Editing a minibinder against a YrhA family protein

The target is a YrhA family protein from Alphaproteobacteria.

Target sequence: MKELLGKIADEQAAAAEFIQGPAAPQDIEALATALKIQMSATLPDDMRAYLSLSNGTDFNGLVLYGAFQSTDKPGPGGFWQGLIAANSEWREAGDHDTYVILGETGMDLLTVGLRGQSATSRDRMSGDQIESFPSVAAMLESYLLQHIHA

Starting binder: SDRAYIGRFRANVRQLQRRPRRARNPAAFRAWLERLAPEYRERMARRAGRAPAELRRLGRRYLGVIERLIEALQ

Computed backbone of the complex, before any changes:
């Protein structure tokens, strides 16, 4: 995880793009509380670990959501697409209420069950399962690796 | 239902168009879309026999949006 995010940060620096720093611990806990209250969902430990390294990712077509949306603080302190706000928008469109969406590509949604189980990538148009992963960490690392080598 | 599929299509277009990299690095965003279009076309082809007709139609529209964005970013 940390090594892959470091490679992304190096490429972003070379391209003069914003590099996301860690989410503040207070924002990670507030996110966990908001997920529980608003979506009846648990923030997975693997996603907490990711947010402790990077408050979202937007690189080469991969978006991993940050703790909270902030349009006023680009860069390390904020991310334009927070996890709760993104899920609220997806859920307005219909289904998607039986999982939490952690990120997206042009073709896929990266999802986890409401209790933090069943890391699953899905077709972004239908919601149908594309691939099952043994963990959220494995799913995130798979997509980070794919988008580094793309 | 047809309403759910249309809603998903609209959300998919909005999320695609809101990518921050689009505004800050249009050339990189266009290059990414140019890779995405053939990959998405292949996904649609592999799923054609299993997807409802409405979903297939909306997938073609989504591909059309991708192609129009590529043209707009030239």
């Amino acid at each position: 995880m940390k090594e892959l995010l470091g490679k992304i940060a190096d490429e972003q620096a070379a391209a003069a793009e914003f590099i996301q720093g860690p989410a503040a611990p207070q924002d990670i806990e507030a996110l966990a509380t908001a997920l529980k209250i608003q979506m009846s969902a648990t923030l997975p430990d693997d996603m907490r670990a990711y947010l402790s390294l990077s408050n979202g990712t937007d690189f080469n077509g991969l978006v991993l959501y940050g703790a909270f949306q902030s349009t006023d603080k680009p860069g390390p302190g904020g991310f334009w697409q927070g996890l709760i706000a993104a899920n609220s928008e997806w859920r307005e469109a219909g289904d998607h209420d039986t999982y939490v969406i952690l990120g997206e590509t042009g073709m896929d949604l990266l999802t986890v069950g409401l209790r933090g189980q069943s890391a699953t990538s899905r077709d972004r148009m239908s919601g149908d399962q594309i691939e099952s992963f043994p963990s959220v960490a494995a799913m995130l690392e798979s997509y980070l690796l794919q988008h580094i080598h793309a | 239902s047809d309403r759910a599929y249309i809603g998903r299509f609209r959300a998919n277009v909005r999320q695609l168009q809101r990518r921050p990299r689009r505004a800050r690095n249009p050339a990189a965003f266009r290059a990414w879309l140019e890779r995405l279009a053939p990959e998405y076309r292949e996904r649609m082809a592999r799923r054609a026999g299993r997807a409802p007709a409405e979903l297939r139609r909306l997938g073609r529209r989504y591909l059309g949006v991708i192609e129009r964005l590529i043209e707009a970013l030239q």

None of these binders has been made or assayed; all structures and binding effects are predictions.

1. The first design carries N12T, Q15I and Y40Q. In the starting binder, our incumbent, Asn12 hydrogen-bonds to target Arg124, Gln15 hydrogen-bonds to target Gln81 and Glu89, and Tyr40 rests on target Met107. Checked in silico, the trio looks like a major downgrade. No reliable bound arrangement emerges, so lost hydrogen bonds are only a possible cause.

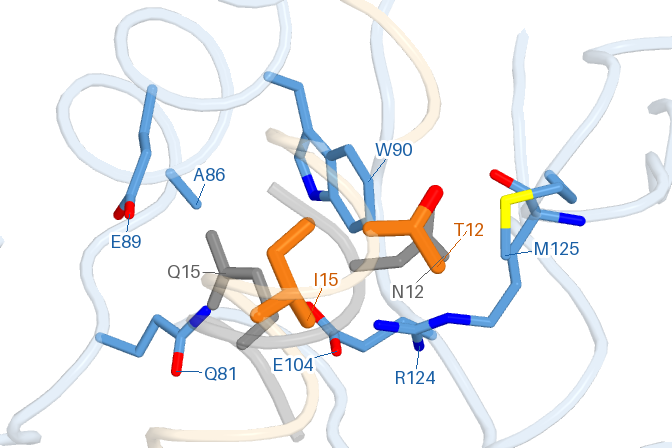
Q15I and N12T overlaid on the earlier pose, with old side chains gray, new ones orange, and target residues including Gln81, Glu89, Trp90 and Arg124 blue. The close-ups each come from a single predicted structure, whose polar contacts are dashed; the text follows the consensus of the predictions, so the two can differ.

2. Next come G7K and R43M. Binder Gly7 grazes target Ala93, while binder Arg43 forms salt bridges with target Asp108 and Asp123 and hydrogen-bonds to the Met107 backbone. The variant is predicted to engage the target far less strongly than the incumbent. It cannot be placed with confidence. Methionine cannot pair with aspartates, a plausible cost, though G7K may also contribute.

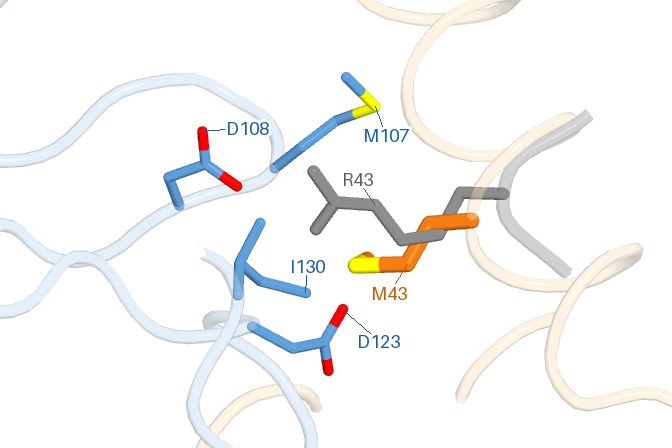
R43M overlaid on the earlier pose, near target Met107, Asp108 and Asp123.

3. Consider A11L, A28R and W32N. Binder Ala11 touches target Trp90, Ala28 has no lasting partner, and Trp32 covers target Asn60, Gly61 and Gly106. Compared with the incumbent, this binder shows a predicted gain in affinity, and all three edits carry forward. Leu11 spans target Glu89, Trp90 and Ala93, Arg28 forms salt bridges with target Glu11 and Glu17 and a hydrogen bond with Asn60, and Asn32 still touches target Asn60. Added charge pairing and nonpolar contact probably help, but no edit is isolated.

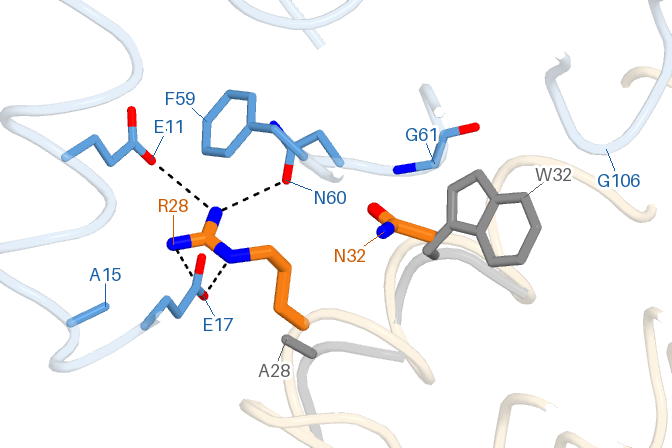
A28R and W32N beside target Glu11, Glu17, Asn60 and Gly61.

4. R28S and R47N replace two binder arginines: Arg28 pairs with target Glu11 and Glu17, and Arg47 with target Asp128. We flag this design as probably looser than the incumbent in the model. Both shorter side chains only skim the target, and binder Asn25 lets go of target Glu17. The likely lesson is that these acidic sites favor long, positive partners.

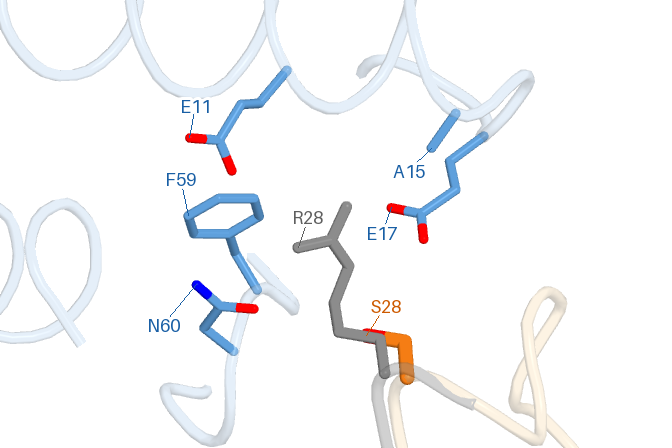
R28S beside target Glu11, Glu17 and Asn60.

5. Now take N12T and Q74A. Binder Asn12 lies against target Trp90, Arg124 and Met125, while the binder's terminal Gln74 makes no stable contact. With these edits, the binder is predicted to hold the target much more firmly, and it becomes the incumbent. Thr12 keeps a hydrogen bond to target Arg124 and contact with Met125, and binder Arg28 settles against target Glu11. These modest shifts do not explain so large a gain. N12T also appears in design 1, so its context evidently matters.

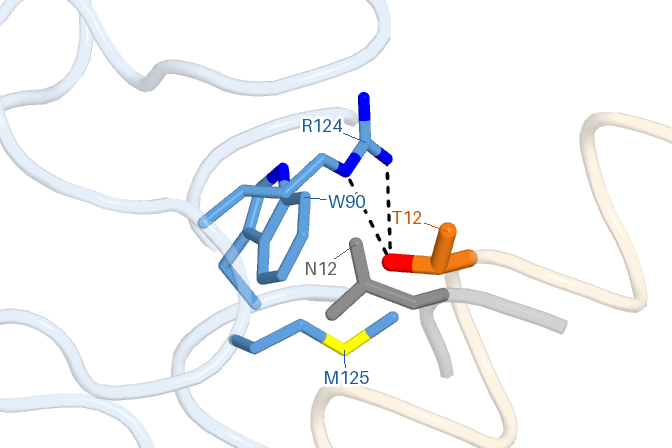
N12T beside target Trp90, Arg124 and Met125.

6. This design combines A4L, R18P and L55I. Binder Ala4 brushes target Ala93 and Gly94, Arg18 brushes target Glu89, and Leu55 sits against target Met125 and Ser126. In the prediction, the variant looks like a far worse binder than the incumbent. Its placement is uncertain. Proline lacks the backbone hydrogen that a helix needs, so disruption of the binder's first helix is a reasonable guess.

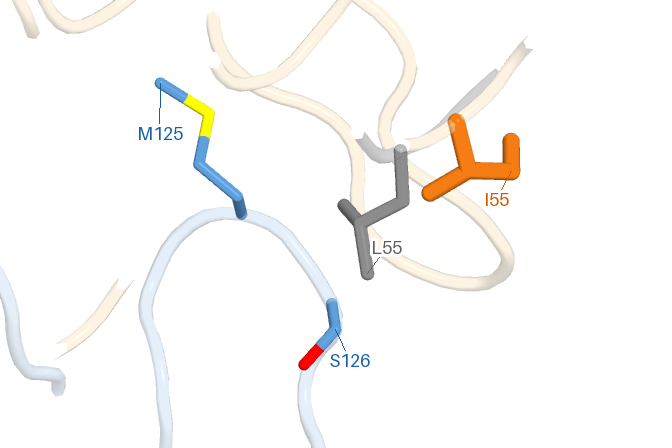
L55I overlaid on the earlier pose, near target Met125 and Ser126.

7. The edits here are R19H and L36Y. Binder Arg19 forms a salt bridge with target Asp58, and Leu36 lies on target Gly106 and Met107. Checked computationally, the pair looks like a steep downgrade. His19 hardly reaches target Asp58, while Tyr36 retains leucine's partners and adds a hydrogen bond to target His147. Binder residues 24, 25 and 28 also shed contacts, so the losses may outweigh the new bond.

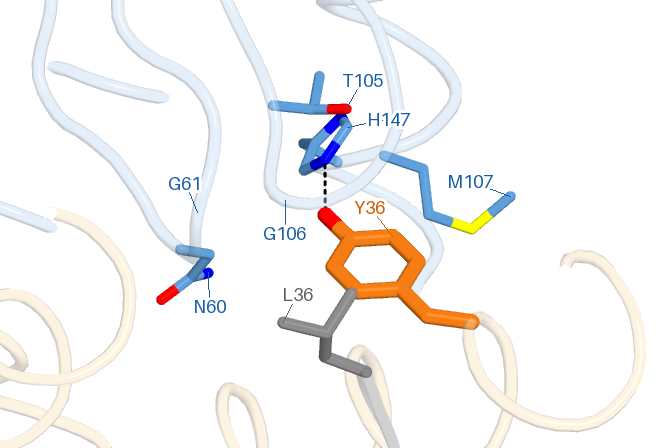
L36Y beside target Gly106, Met107 and His147.

8. R8M, T12M and R19Y all lie in the binder's first helix. Arg8 pairs with target Asp95, Thr12 hydrogen-bonds to target Arg124, and Arg19 pairs with target Asp58. The variant is expected to engage the target less strongly than the incumbent. Both methionines touch target Trp90 and Met125, and Tyr19 hydrogen-bonds to target Asp58 and meets Phe79. Extra nonpolar contact apparently fails to repay the lost salt bridges.

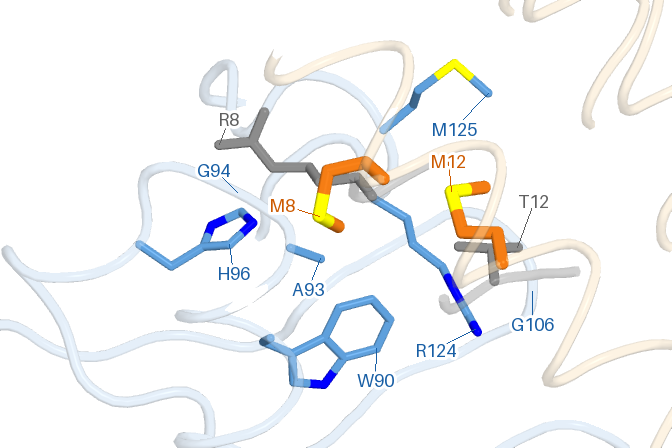
R8M and T12M beside target Trp90, His96, Arg124 and Met125.

9. Next are R28I, R35N and Y62Q. Binder Arg28 bridges target Glu11 and Glu17, Arg35 touches target Ala150, and Tyr62 hydrogen-bonds to the target's Gly106 backbone while leaning on Met125. Relative to the incumbent, this binder shows a large computed loss of affinity. There is no trustworthy complex to inspect, but losing either the charge at 28 or the aromatic ring at 62 could be costly.

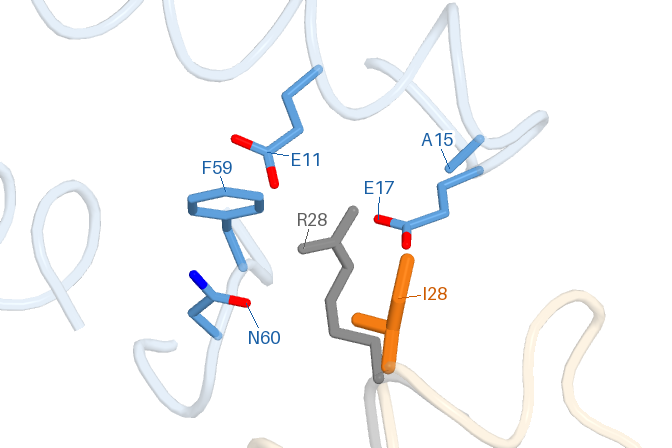
R28I overlaid on the earlier pose, near target Glu11, Glu17 and Asn60.

10. Consider R19N, R22H and N25L. Binder Arg19 pairs with target Asp58, Arg22 grazes target Trp80, and Asn25, in the following loop, hydrogen-bonds to target Glu17. The prediction flags this design as probably far looser than the incumbent. No dependable binding geometry results. Removing polar partners for the target's acids is a possible explanation.

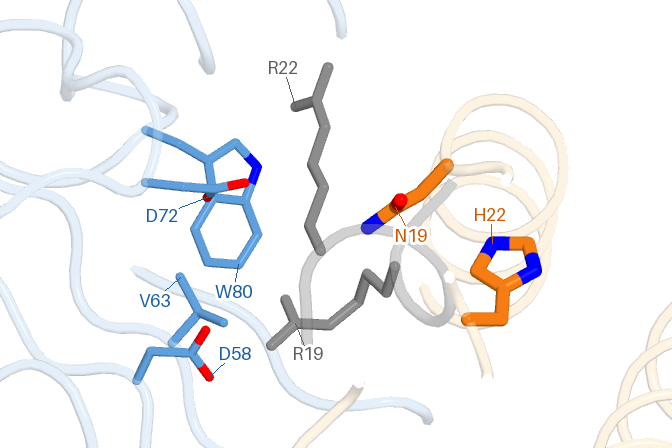
R19N and R22H overlaid on the earlier pose, near target Asp58 and Trp80.

11. This design carries F9M, R22Q and L55I. Binder Phe9 and Leu55 both contact target Met125, and Arg22 lightly touches target Trp80. With these edits, the modelled binder holds the target less firmly than the incumbent does. Met9 and Gln22 keep their predecessors' contacts, but Ile55 no longer meets the target consistently. Isoleucine branches closer to the backbone than leucine and may fit this site less well.

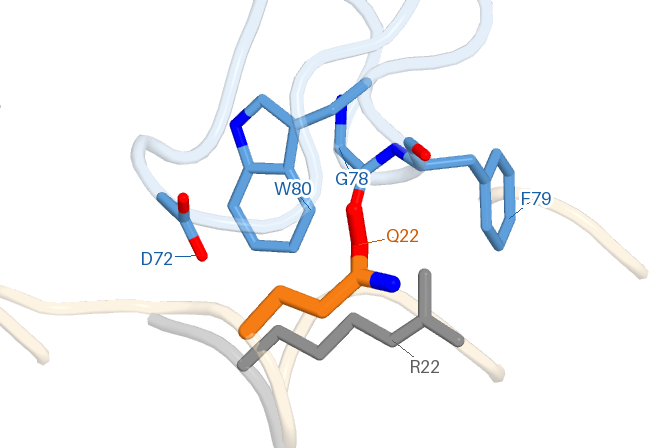
R22Q beside target Asp72, Phe79 and Trp80.

12. Now take Y40R and A72E. Binder Tyr40 rests on target Met107, while Ala72, in the binder's third helix, has no regular partner. The variant looks, by prediction, like a much worse binder than the incumbent. Arg40 still touches target Met107 and gains a salt bridge to Asp123, while binder Arg28 loses its hydrogen bond to target Asn60 and its close fit against Glu17. The contacts do not readily explain a drop this large; a new salt bridge guarantees nothing.

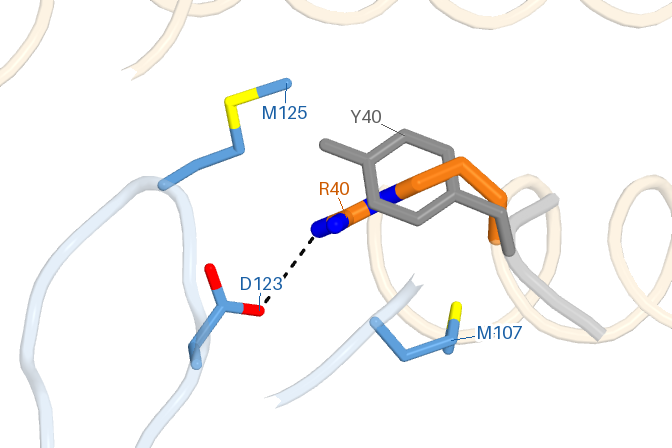
Y40R beside target Met107, Asp123 and Met125.

13. The edits are L11F, R28E and L55E. Binder Leu11 covers target Trp90, Arg28 pairs with target Glu11 and Glu17, and Leu55 contacts target Met125 and Ser126. Checked in silico, the set looks like a downgrade. Phe11 keeps the same partners, but Glu28 now sits near target Glu17, and Glu55 near target Asp123. Repulsion between like charges, together with the lost contacts, is the likely reason.

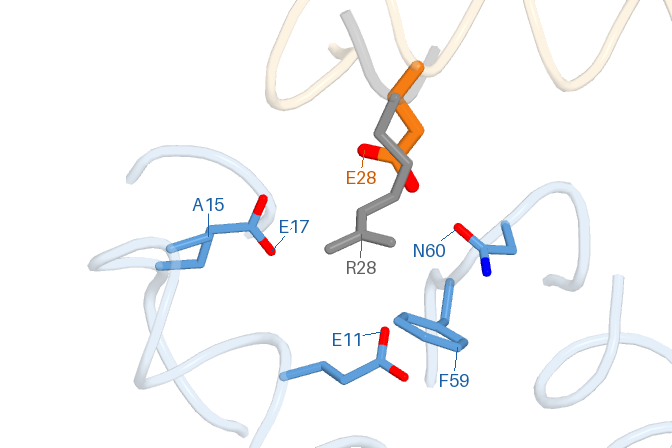
R28E beside target Glu11, Glu17 and Asn60.

14. Next come R24I and L36T. Binder Arg24 hydrogen-bonds to the target's Ala16 backbone and lies along Glu17 and Phe18, while Leu36 touches target Gly106 and Met107. The variant is predicted to engage the target less strongly than the incumbent. Thr36 keeps its neighbors, but Ile24 merely brushes target Asp58, and binder Arg28 fits less closely against the target's glutamates. The loop arginine may help seat this region.

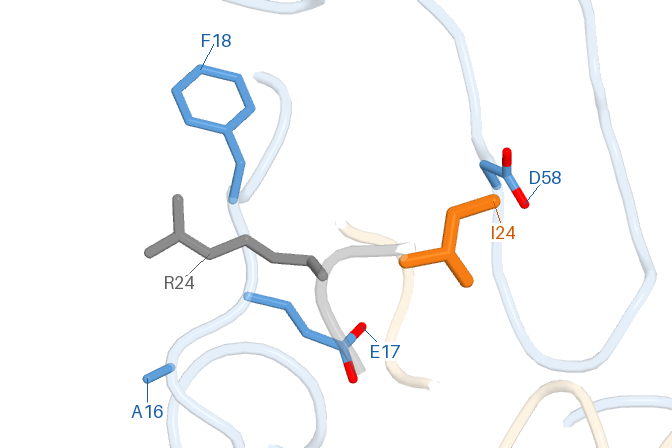
R24I beside target Ala16, Glu17, Phe18 and Asp58.

15. Consider Q15G and R22E. Binder Gln15 hydrogen-bonds to target Arg124, and Arg22 skims target Trp80. Compared with the incumbent, this binder shows essentially no change in predicted affinity, and the edits are not kept. Gly15 makes no lasting contact, while Glu22 touches target Pro76. Either both positions contribute little or their effects cancel.

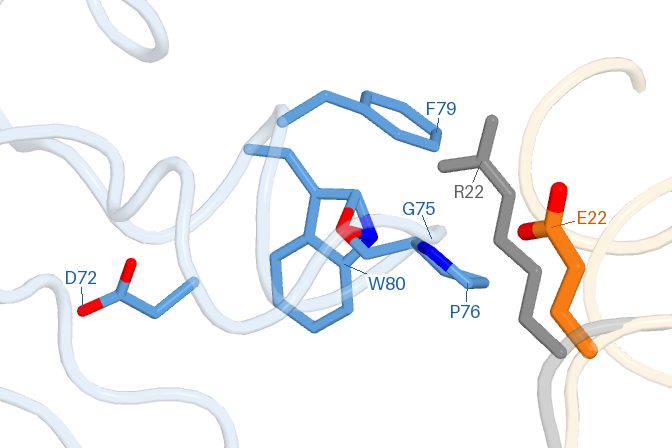
R22E beside target Pro76, Phe79 and Trp80.

16. This design pairs R22K with E39F. Binder Arg22 and Glu39 make only glancing contact with target Trp80 and Met107, respectively. We flag it as probably much looser than the incumbent in the model. Both new side chains sit more fully against those partners, but binder Arg24 loses contacts with target Ala16 and Glu17, and Arg28 fits less closely against target Glu11. Local gains may come at the expense of that region.

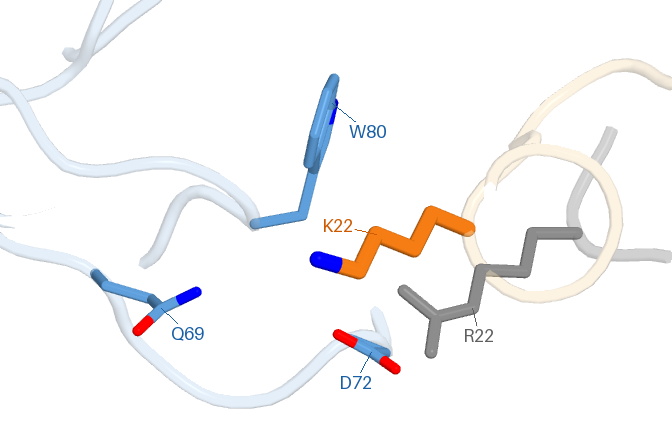
R22K beside target Gln69, Asp72 and Trp80.

The best design overall is design 5, which carries A11L, N12T, A28R, W32N and Q74A. It is predicted to bind far better than the starting binder, with a confidently modelled interface.

Final sequence: SDRAYIGRFRLTVRQLQRRPRRARNPARFRANLERLAPEYRERMARRAGRAPAELRRLGRRYLGVIERLIEALA

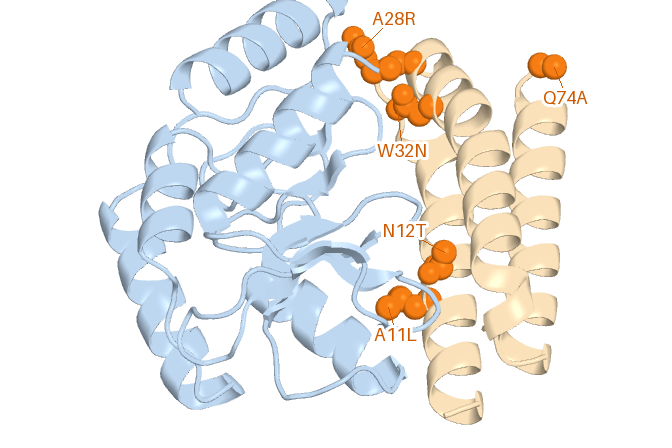
The whole final complex, with the target pale blue, the binder pale orange, and side chains that differ from the start as orange spheres.

What does this target want? The predictions favor long, positive side chains facing its acids: binder Arg28 at target Glu11 and Glu17, Arg8 at target Asp95, Arg19 at target Asp58, Arg43 at target Asp108 and Asp123, and Arg47 at target Asp128. Every design that replaces one of these fares worse, with repeated evidence at positions 19 and 28, although each also carries other edits. The binder's loop residues Arg24 and Asn25 appear to support the hold around target Glu17.

The predictions also favor well-fitted nonpolar contact: binder Leu11 on target Trp90, binder Phe9, Leu55 and Tyr62 around target Met125, and binder Leu36 and Tyr40 on target Met107, with the small, polar Thr12 beside target Arg124. They argue against putting acids next to the target's acids, placing proline within the first helix, trading salt bridges for nonpolar bulk, and adding contacts elsewhere while loosening those of binder residues 24 to 28.